Engineer: The target is a DUF4242 domain-containing protein from Burkholderiales.

Target sequence: MAQQRFVIEREIPGASQMSAEQLRDASRKSNAVLKSMGTDIQWVQSYVAGDKIYCVYNATSESLIREHAQKSGFPANRITPVAAMLDPTTAFNSK

Starting nanobody: QVQLQESGGGLVQAGGSLRLSCAASGGDSSIYTWGWFRQAPGKEREFVAASFWVGNRTYYADSVRGRFTISRDNAKNTVYLEMNSLKPEDTAVYYCAASDNIVVKAPPPESYDFWGQGTQVTVSS

The predicted pose of the binder on its target:
């Protein structure tokens, strides 16, 4: 099945006060869970902002995103399929 | 399976201090959230304190705020409850609780997946 990109919003009180060590530990946990889940799900990038972590994942299904969340102990409060990606070069894309 | 074991309970005179410990063993889960609860005879189990992994945040029941301190040692997979200025009404069985979720509602006992067997604390007049 084709992979889809998702944005996951995780509501985590105090997220922006996580130390560098806590961020490393969270990343290690996520990587360990992903290794156990195989190649149908990949972590792309995350942004820690306010009391949230916004995560970008590729996966073949939303259920894999929920499985990763359950196994890692991190919430997945909202999972949204990405319709499009834009950056400054999009203005110059040919059709 | 994660197993929790409390220690440090006992008999102490009013105004005294005790330190409870709870160690987690077994299982593959990371413990992110710790809680302490207590239950006196004939009463419902009540929330005492919680320690959250994110930001090292803590939360206390009003009846113990300022007298009890929760702390944790993540390397030892252990939580502590330092109890000072103890009163006879603090007499109870104290239970350690834990969750592998980093966000939980702290007072409800149903938020915690793992429980210890309890340790008796008795505060005499």
């Amino acid at each position: 099945m084709a992979q889809q990109r998702f944005v996951i919003e995780r509501e985590i009180p105090g997220a922006s006060q996580m130390s560098a060590e806590q961020l490393r530990d969270a990343s290690r946990k996520s990587n360990a869970v992903l290794k156990s889940m195989g190649t149908d799900i990949q972590w792309v990038q995350s942004y820690v902002a306010g009391d949230k972590i916004y995560c970008v994942y590729n996966a073949t299904s939303e259920s894999l995103i929920r499985e990763h969340a359950q196994k890692s102990g991190f919430p997945a409060n909202r999972i949204t399929p990405v319709a499009a990606m834009l950056d400054p070069t999009t203005a110059f894309n040919s059709k | 399976q994660v197993q929790l074991q409390e220690s440090g309970g006992g008999l102490v005179q009013a105004g005294g201090s005790l330190r409870l410990s709870c160690a987690a063993s077994g299982g593959d889960s990371s413990i992110y959230t710790w809680g302490w609860f207590r239950q006196a005879p004939g009463k419902e189990r009540e929330f005492v304190a919680a320690s959250f992994w994110v930001g090292n945040r803590t939360y206390y029941a009003d009846s113990v705020r300022g007298r009890f301190t929760i702390s944790r040692d993540n390397a030892k997979n252990t939580v502590y409850l330092e109890m000072n200025s103890l009163k006879p009404e603090d007499t109870a069985v104290y239970y350690c609780a834990a969750s592998d979720n980093i966000v939980v509602k702290a007072p409800p006992p149903e938020s915690y997946d793992f429980w210890g067997q309890g340790t008796q604390v008795t505060v005499s007049s």

Analyst: All structures and effects on binding here are computed predictions, not measurements.

Engineer: Numbering each chain sequentially, what happens with the binder swaps valine 54 to phenylalanine and aspartate 100 to glycine?

Analyst: The design ranks far lower than the start. Val54, in CDR2, rests against the target's Ile12, Gly14 and Met18, while Asp100, in CDR3, only grazes its Ser72 and Gly73. The variant has no reliable placement. Phenylalanine may be too bulky, but glycine could also loosen CDR3.

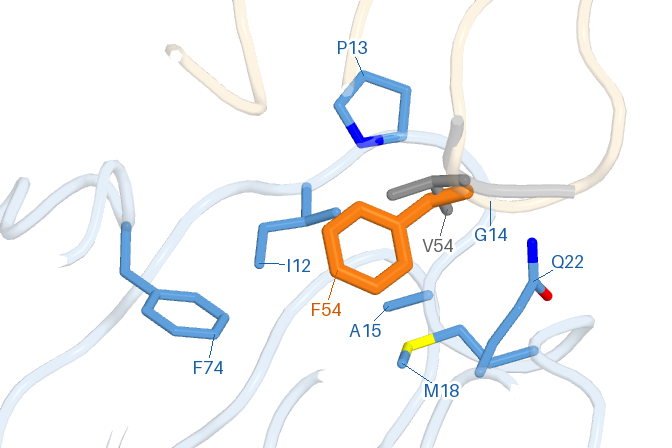
Valine 54 (gray) to phenylalanine (orange), with target residues in blue, including Ile12, Gly14 and Met18. Throughout, dashed lines are the polar contacts of just the one model drawn; the text follows the consensus of the predictions, so the two can differ.

Engineer: And valine 54 to isoleucine alone?

Analyst: It ranks lower, so valine stays. Isoleucine meets the same target residues, and the binder's Arg57 gains packing and a hydrogen bond to the backbone of target Pro13. Those contacts don't explain the drop, though the site may fit valine too closely to welcome an extra carbon.

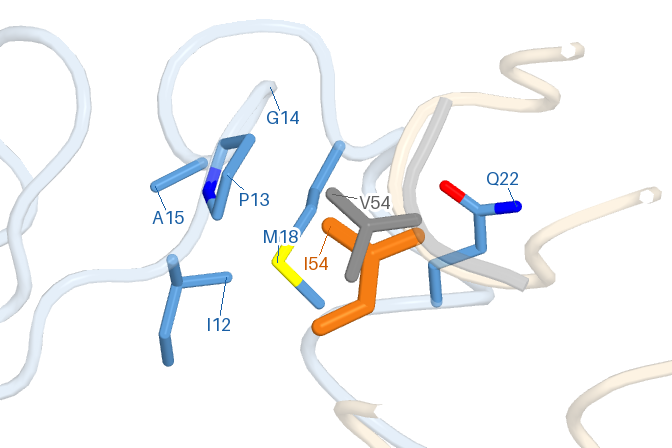
Valine 54 to isoleucine, beside target Ile12, Gly14 and Met18.

Engineer: What about glycine 55 to leucine with arginine 57 to lysine, both in CDR2?

Analyst: The ranking is about level, and neither swap is kept. Leucine leans on target Gln17 but lacks glycine's backbone hydrogen bond to target Gln22, and lysine gives up arginine's faint contact with target Pro13. The binder's Trp53 and Val54 also lose the target's Ala26 and Met18, respectively. The gain and losses may cancel.

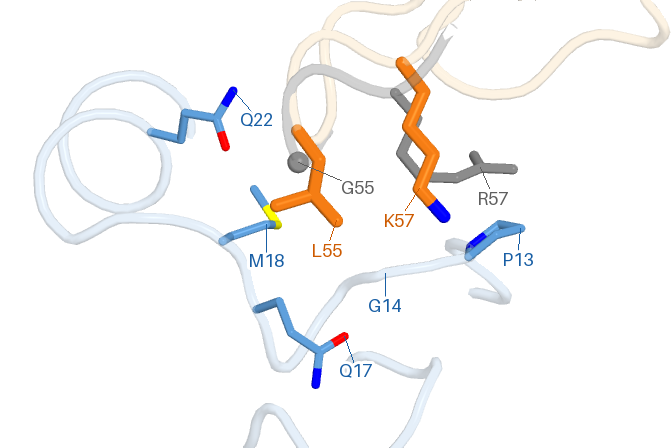
Glycine 55 to leucine and arginine 57 to lysine, with target Pro13, Gln17 and Gln22.

Engineer: How does valine 54 to histidine fare with valine 103 to tyrosine?

Analyst: That design ranks much lower, and its position on the target is uncertain. Val103, in CDR3, lies against the target's Ile12, Pro13 and Pro75, sharing Ile12 with Val54. Larger, more polar rings probably suit this nonpolar patch poorly, though either swap could be responsible.

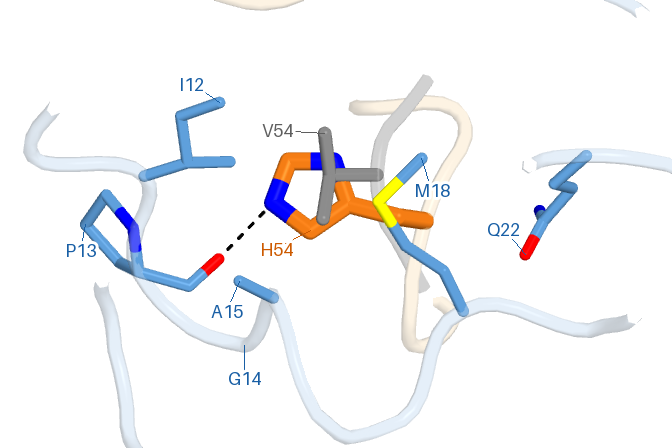
Valine 54 to histidine, near target Ile12, Gly14 and Met18.

Engineer: And aspartate 28 to glutamine with valine 54 to threonine?

Analyst: Far lower in rank, with no dependable pose. Asp28, in CDR1, only brushes target Lys29. Threonine is about valine's size but would bring a hydroxyl toward the target's nonpolar Ile12 and Met18. That could be the cost, as could removing a negative charge near the lysine.

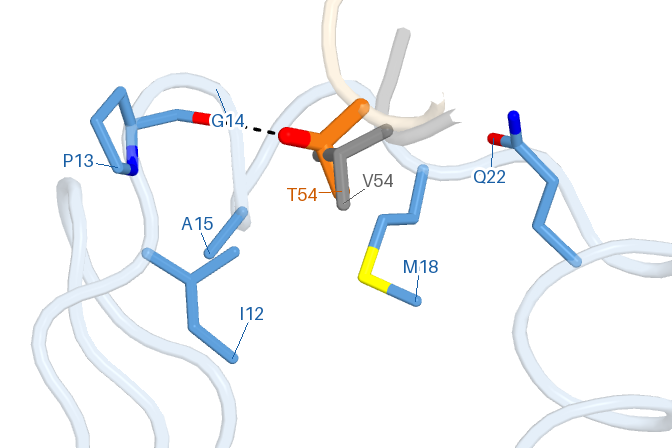
Valine 54 to threonine, with target Ile12, Gly14 and Met18.

Engineer: What does serine 30 to tyrosine do in CDR1?

Analyst: It ranks lower, leaving the start as the running best. Serine hardly reaches target Lys29, whereas tyrosine settles against it. The added contact brings no predicted benefit, and the reason for the decline is unclear.

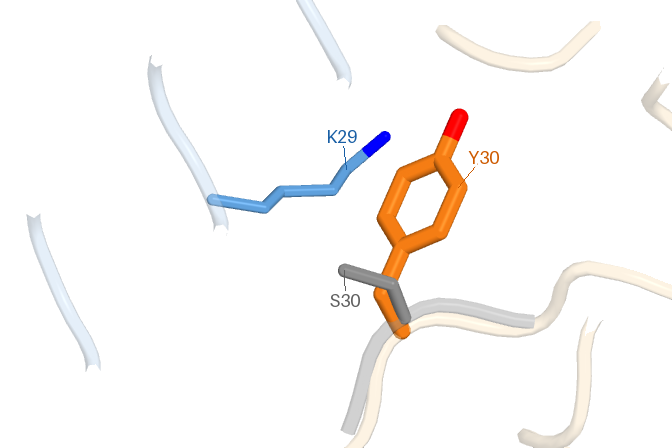
Serine 30 to tyrosine, beside target Lys29.

Engineer: Take aspartate 100 to phenylalanine with proline 108 to valine, both in CDR3.

Analyst: This design ranks higher and becomes the running best, with both swaps kept. Phe100 just skims target Gly73, where aspartate skims Ser72 as well, and position 108 has no lasting target contact before or after. The binder's Arg57 now rests on target Pro13, so the benefit may be indirect, through loop shape. Neither swap can take the credit alone.

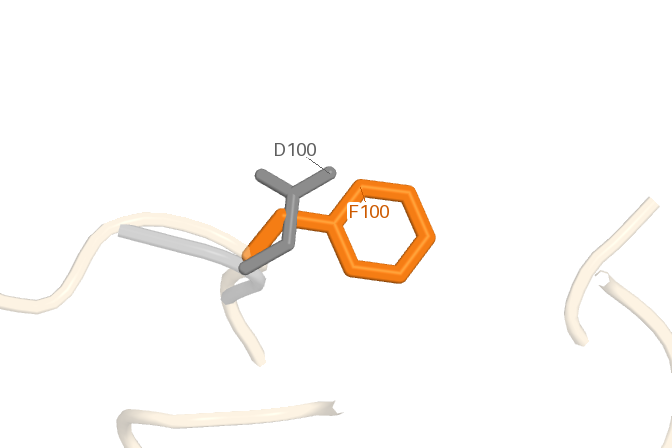
Aspartate 100 to phenylalanine, with no target residue near enough to draw.

Engineer: What about tryptophan 53 to tyrosine, in CDR2?

Analyst: It ranks lower than the running best. Tryptophan spreads over the target's Met18 and the helix residues Gln22, Asp25 and Ala26. Tyrosine keeps only the packing and backbone hydrogen bond with Gln22, suggesting its ring is too small for this surface. Elsewhere, binder Tyr32 gains target Phe74, while binder Arg57 loses target Pro13.

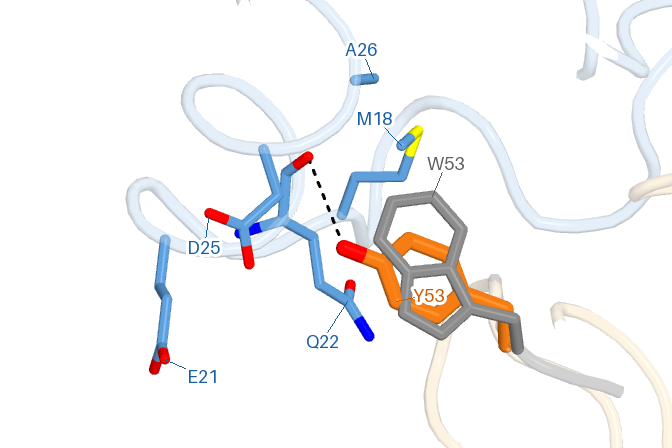
Tryptophan 53 to tyrosine, with target Met18, Gln22, Asp25 and Ala26.

Engineer: And tryptophan 53 to tyrosine together with phenylalanine 100 to glutamine?

Analyst: The pair also ranks lower. Tyr53 again holds only target Gln22, and binder Arg57 again comes away from target Pro13. Gln100 lightly touches the target's Ser72 and Gly73, remaining as peripheral as phenylalanine. Since tyrosine alone lowers the rank, it probably contributes here.

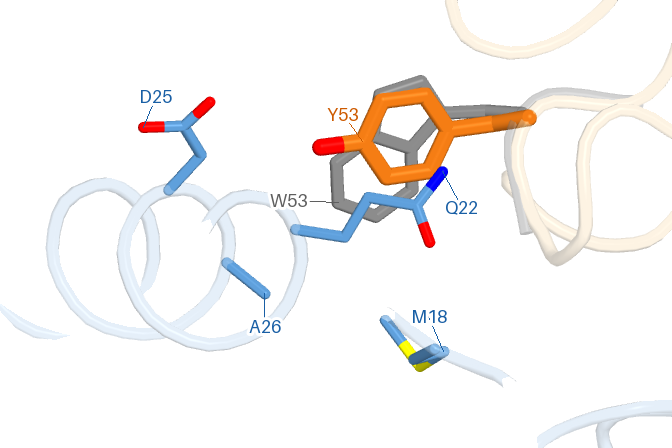
Tryptophan 53 to tyrosine, near target Met18, Gln22, Asp25 and Ala26.

Engineer: How does glycine 55 to alanine do?

Analyst: It ranks higher and joins the running best. Alanine preserves the backbone hydrogen bond to target Gln22 and adds packing against target Gln17. Its methyl group seems to fill a little space without disturbing the bond, and may also steady the loop.

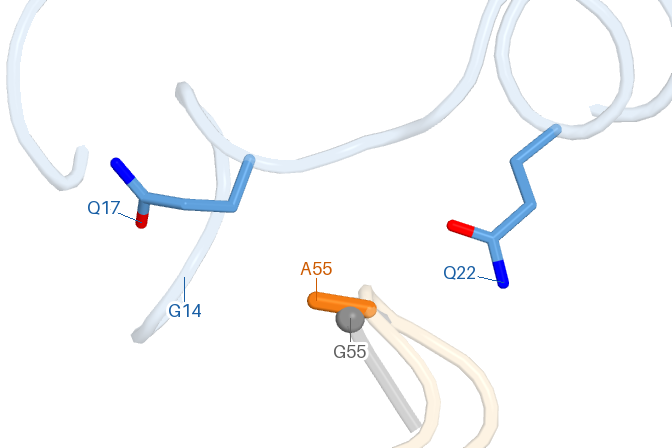
Glycine 55 to alanine, with target Gly14, Gln17 and Gln22.

Engineer: And next door, asparagine 56 to aspartate?

Analyst: The rank is essentially unchanged, so asparagine stays. Either residue makes only glancing contact with target Gln22, which may be why the added charge matters little.

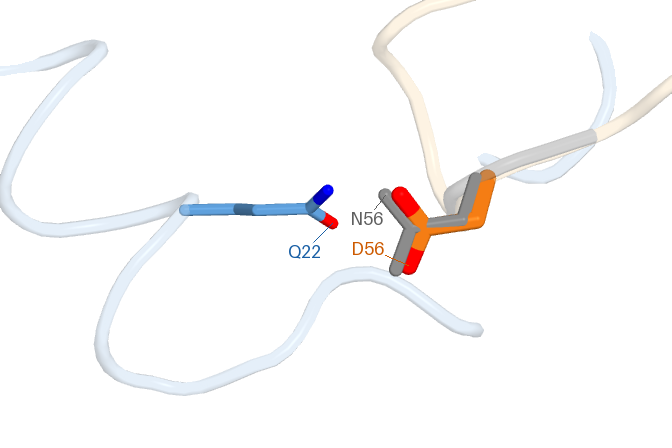
Asparagine 56 to aspartate, beside target Gln22.

Engineer: What happens with alanine 55 to asparagine?

Analyst: The design ranks lower. Asparagine retains alanine's contacts and adds hydrogen bonds to the backbone of target Gly14 and Met18, so the contacts alone don't account for it. Perhaps burying a larger, polar group costs more than those bonds return.

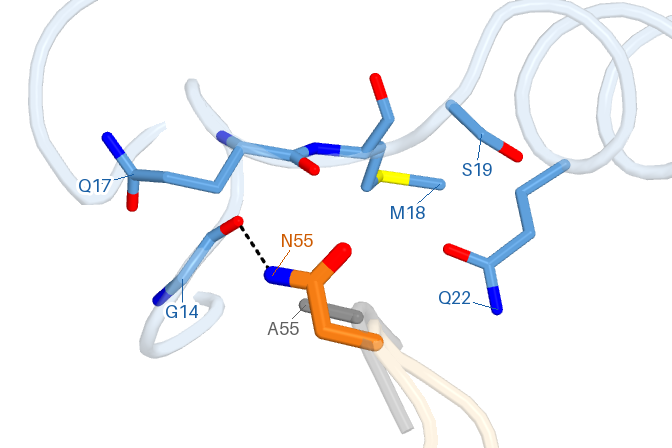
Alanine 55 to asparagine, among target Gly14, Gln17, Met18 and Gln22.

Engineer: And isoleucine 102 to valine, in CDR3?

Analyst: This one ranks higher and is carried forward. Valine keeps the backbone-to-backbone hydrogen bond with target Gly73 and the packing against Phe74, but gives up the target's Ile12 and Pro75. Binder Ala55 gains target Gly14, while binder Trp53 loses target Met18. The shorter side chain may let the loops settle more comfortably, though the contacts show no clear cause.

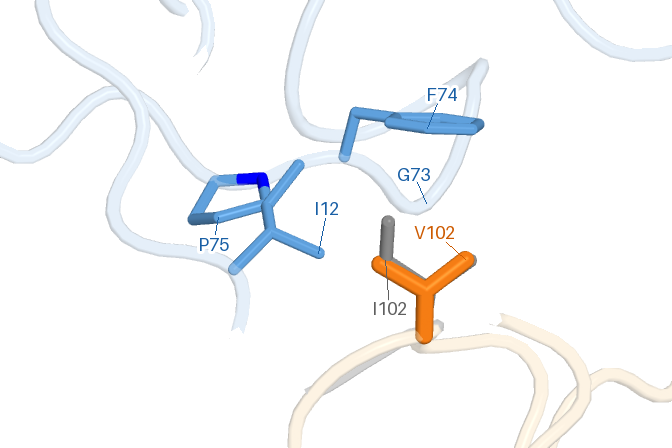
Isoleucine 102 to valine, with target Ile12, Gly73, Phe74 and Pro75.

Engineer: How about alanine 55 to threonine?

Analyst: It ranks lower, and alanine stays. Threonine maintains the contacts with target Gln17 and Gln22 but loses Gly14, although binder Trp53 recovers target Met18. A branched side chain may sit less neatly against this target loop than a methyl group.

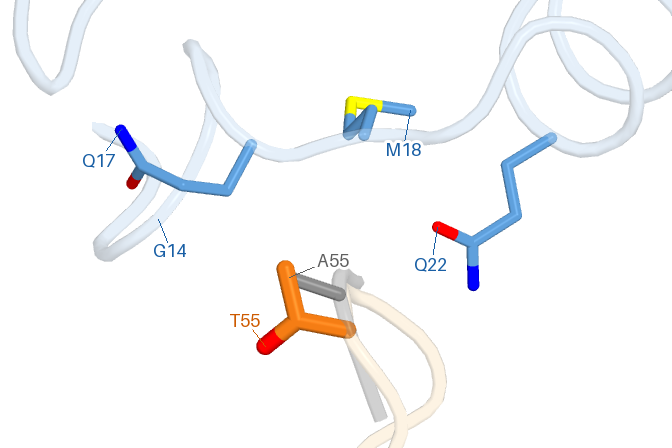
Alanine 55 to threonine, near target Gly14, Gln17, Met18 and Gln22.

Engineer: What of arginine 57 to tyrosine with asparagine 101 to tryptophan?

Analyst: Together they rank far lower, with no trustworthy bound arrangement. In the running best, Arg57 lies against target Pro13, and Asn101, in CDR3, just reaches target Gly73. Tryptophan might crowd that target loop, or tyrosine might fit the proline poorly; their effects can't be separated.

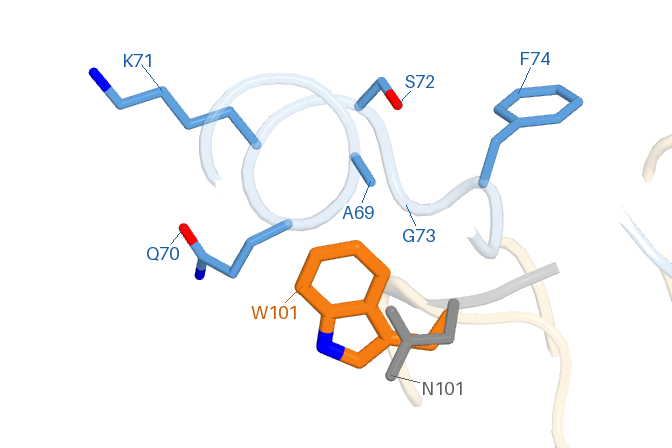
Asparagine 101 to tryptophan, laid onto the earlier design's pose, near target Ser72, Gly73 and Phe74.

Engineer: And valine 102 to glycine?

Analyst: The design ranks much lower and can't be placed with confidence. Glycine removes the side chain that meets target Phe74, and its flexibility may unsettle the backbone bond with target Gly73. Trimming this position apparently helps only while a nonpolar side chain remains.

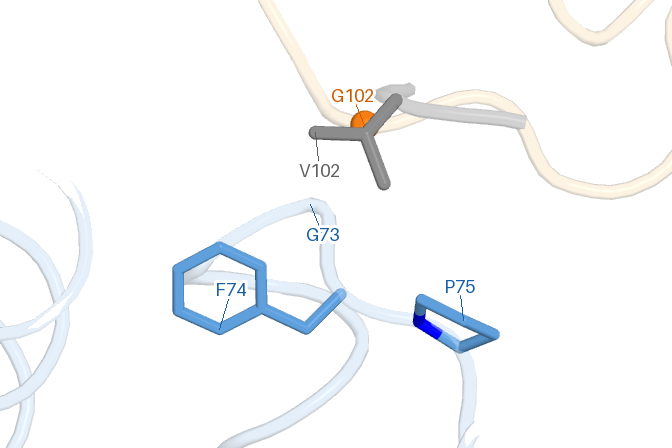
Valine 102 to glycine, with target Gly73, Phe74 and Pro75.

Engineer: What does tryptophan 53 to arginine do?

Analyst: It ranks far lower, leaving no reliable pose to inspect. Tryptophan covers the target helix at Gln22, Asp25 and Ala26. Arginine could in principle pair with that aspartate, but a flexible, charged chain probably can't replace the broad ring.

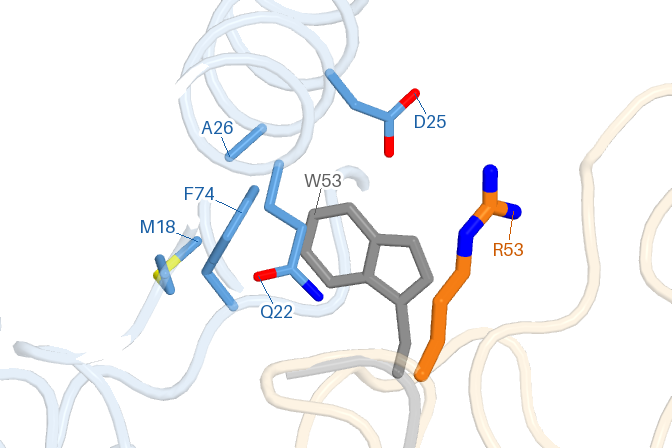
Tryptophan 53 to arginine, near target Gln22, Asp25 and Ala26.

Engineer: Which design is best overall?

Analyst: The one combining glycine 55 to alanine, aspartate 100 to phenylalanine, isoleucine 102 to valine and proline 108 to valine. It ranks far higher than the start, and its interface is predicted with confidence.

Its sequence: QVQLQESGGGLVQAGGSLRLSCAASGGDSSIYTWGWFRQAPGKEREFVAASFWVANRTYYADSVRGRFTISRDNAKNTVYLEMNSLKPEDTAVYYCAASFNVVVKAPVPESYDFWGQGTQVTVSS

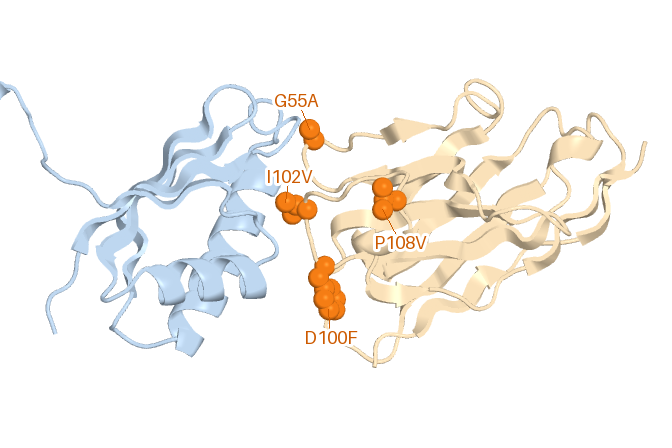
The whole final complex, with the target pale blue, the binder pale orange and side chains that differ from the start as orange spheres.

Engineer: So what does this target want from a binder?

Analyst: The predictions favor an interface carried by CDR2 and CDR3, with closely fitted nonpolar side chains and backbone hydrogen bonds. In CDR2, that means broad Trp53 on the target helix, compact Val54 against target Ile12, Gly14 and Met18, and small Ala55 by target Gly14 and Gln17. The backbones of Trp53 and Ala55 bond to target Gln22, and Arg57 rests on target Pro13.

In CDR3, they favor Val102 against target Phe74, with its backbone bonded to target Gly73, and retain Val103 against target Ile12 and Pro75. The binder's Phe100 and Val108 are favored as a pair, despite little direct contact.

They argue against a smaller ring or arginine at binder position 53, more bulk and possibly polarity at 54, larger polar residues at 55, glycine at 102 and tyrosine at 30. Extra contacts alone are a poor guide to predicted binding here, and the fit of each side chain appears to matter more.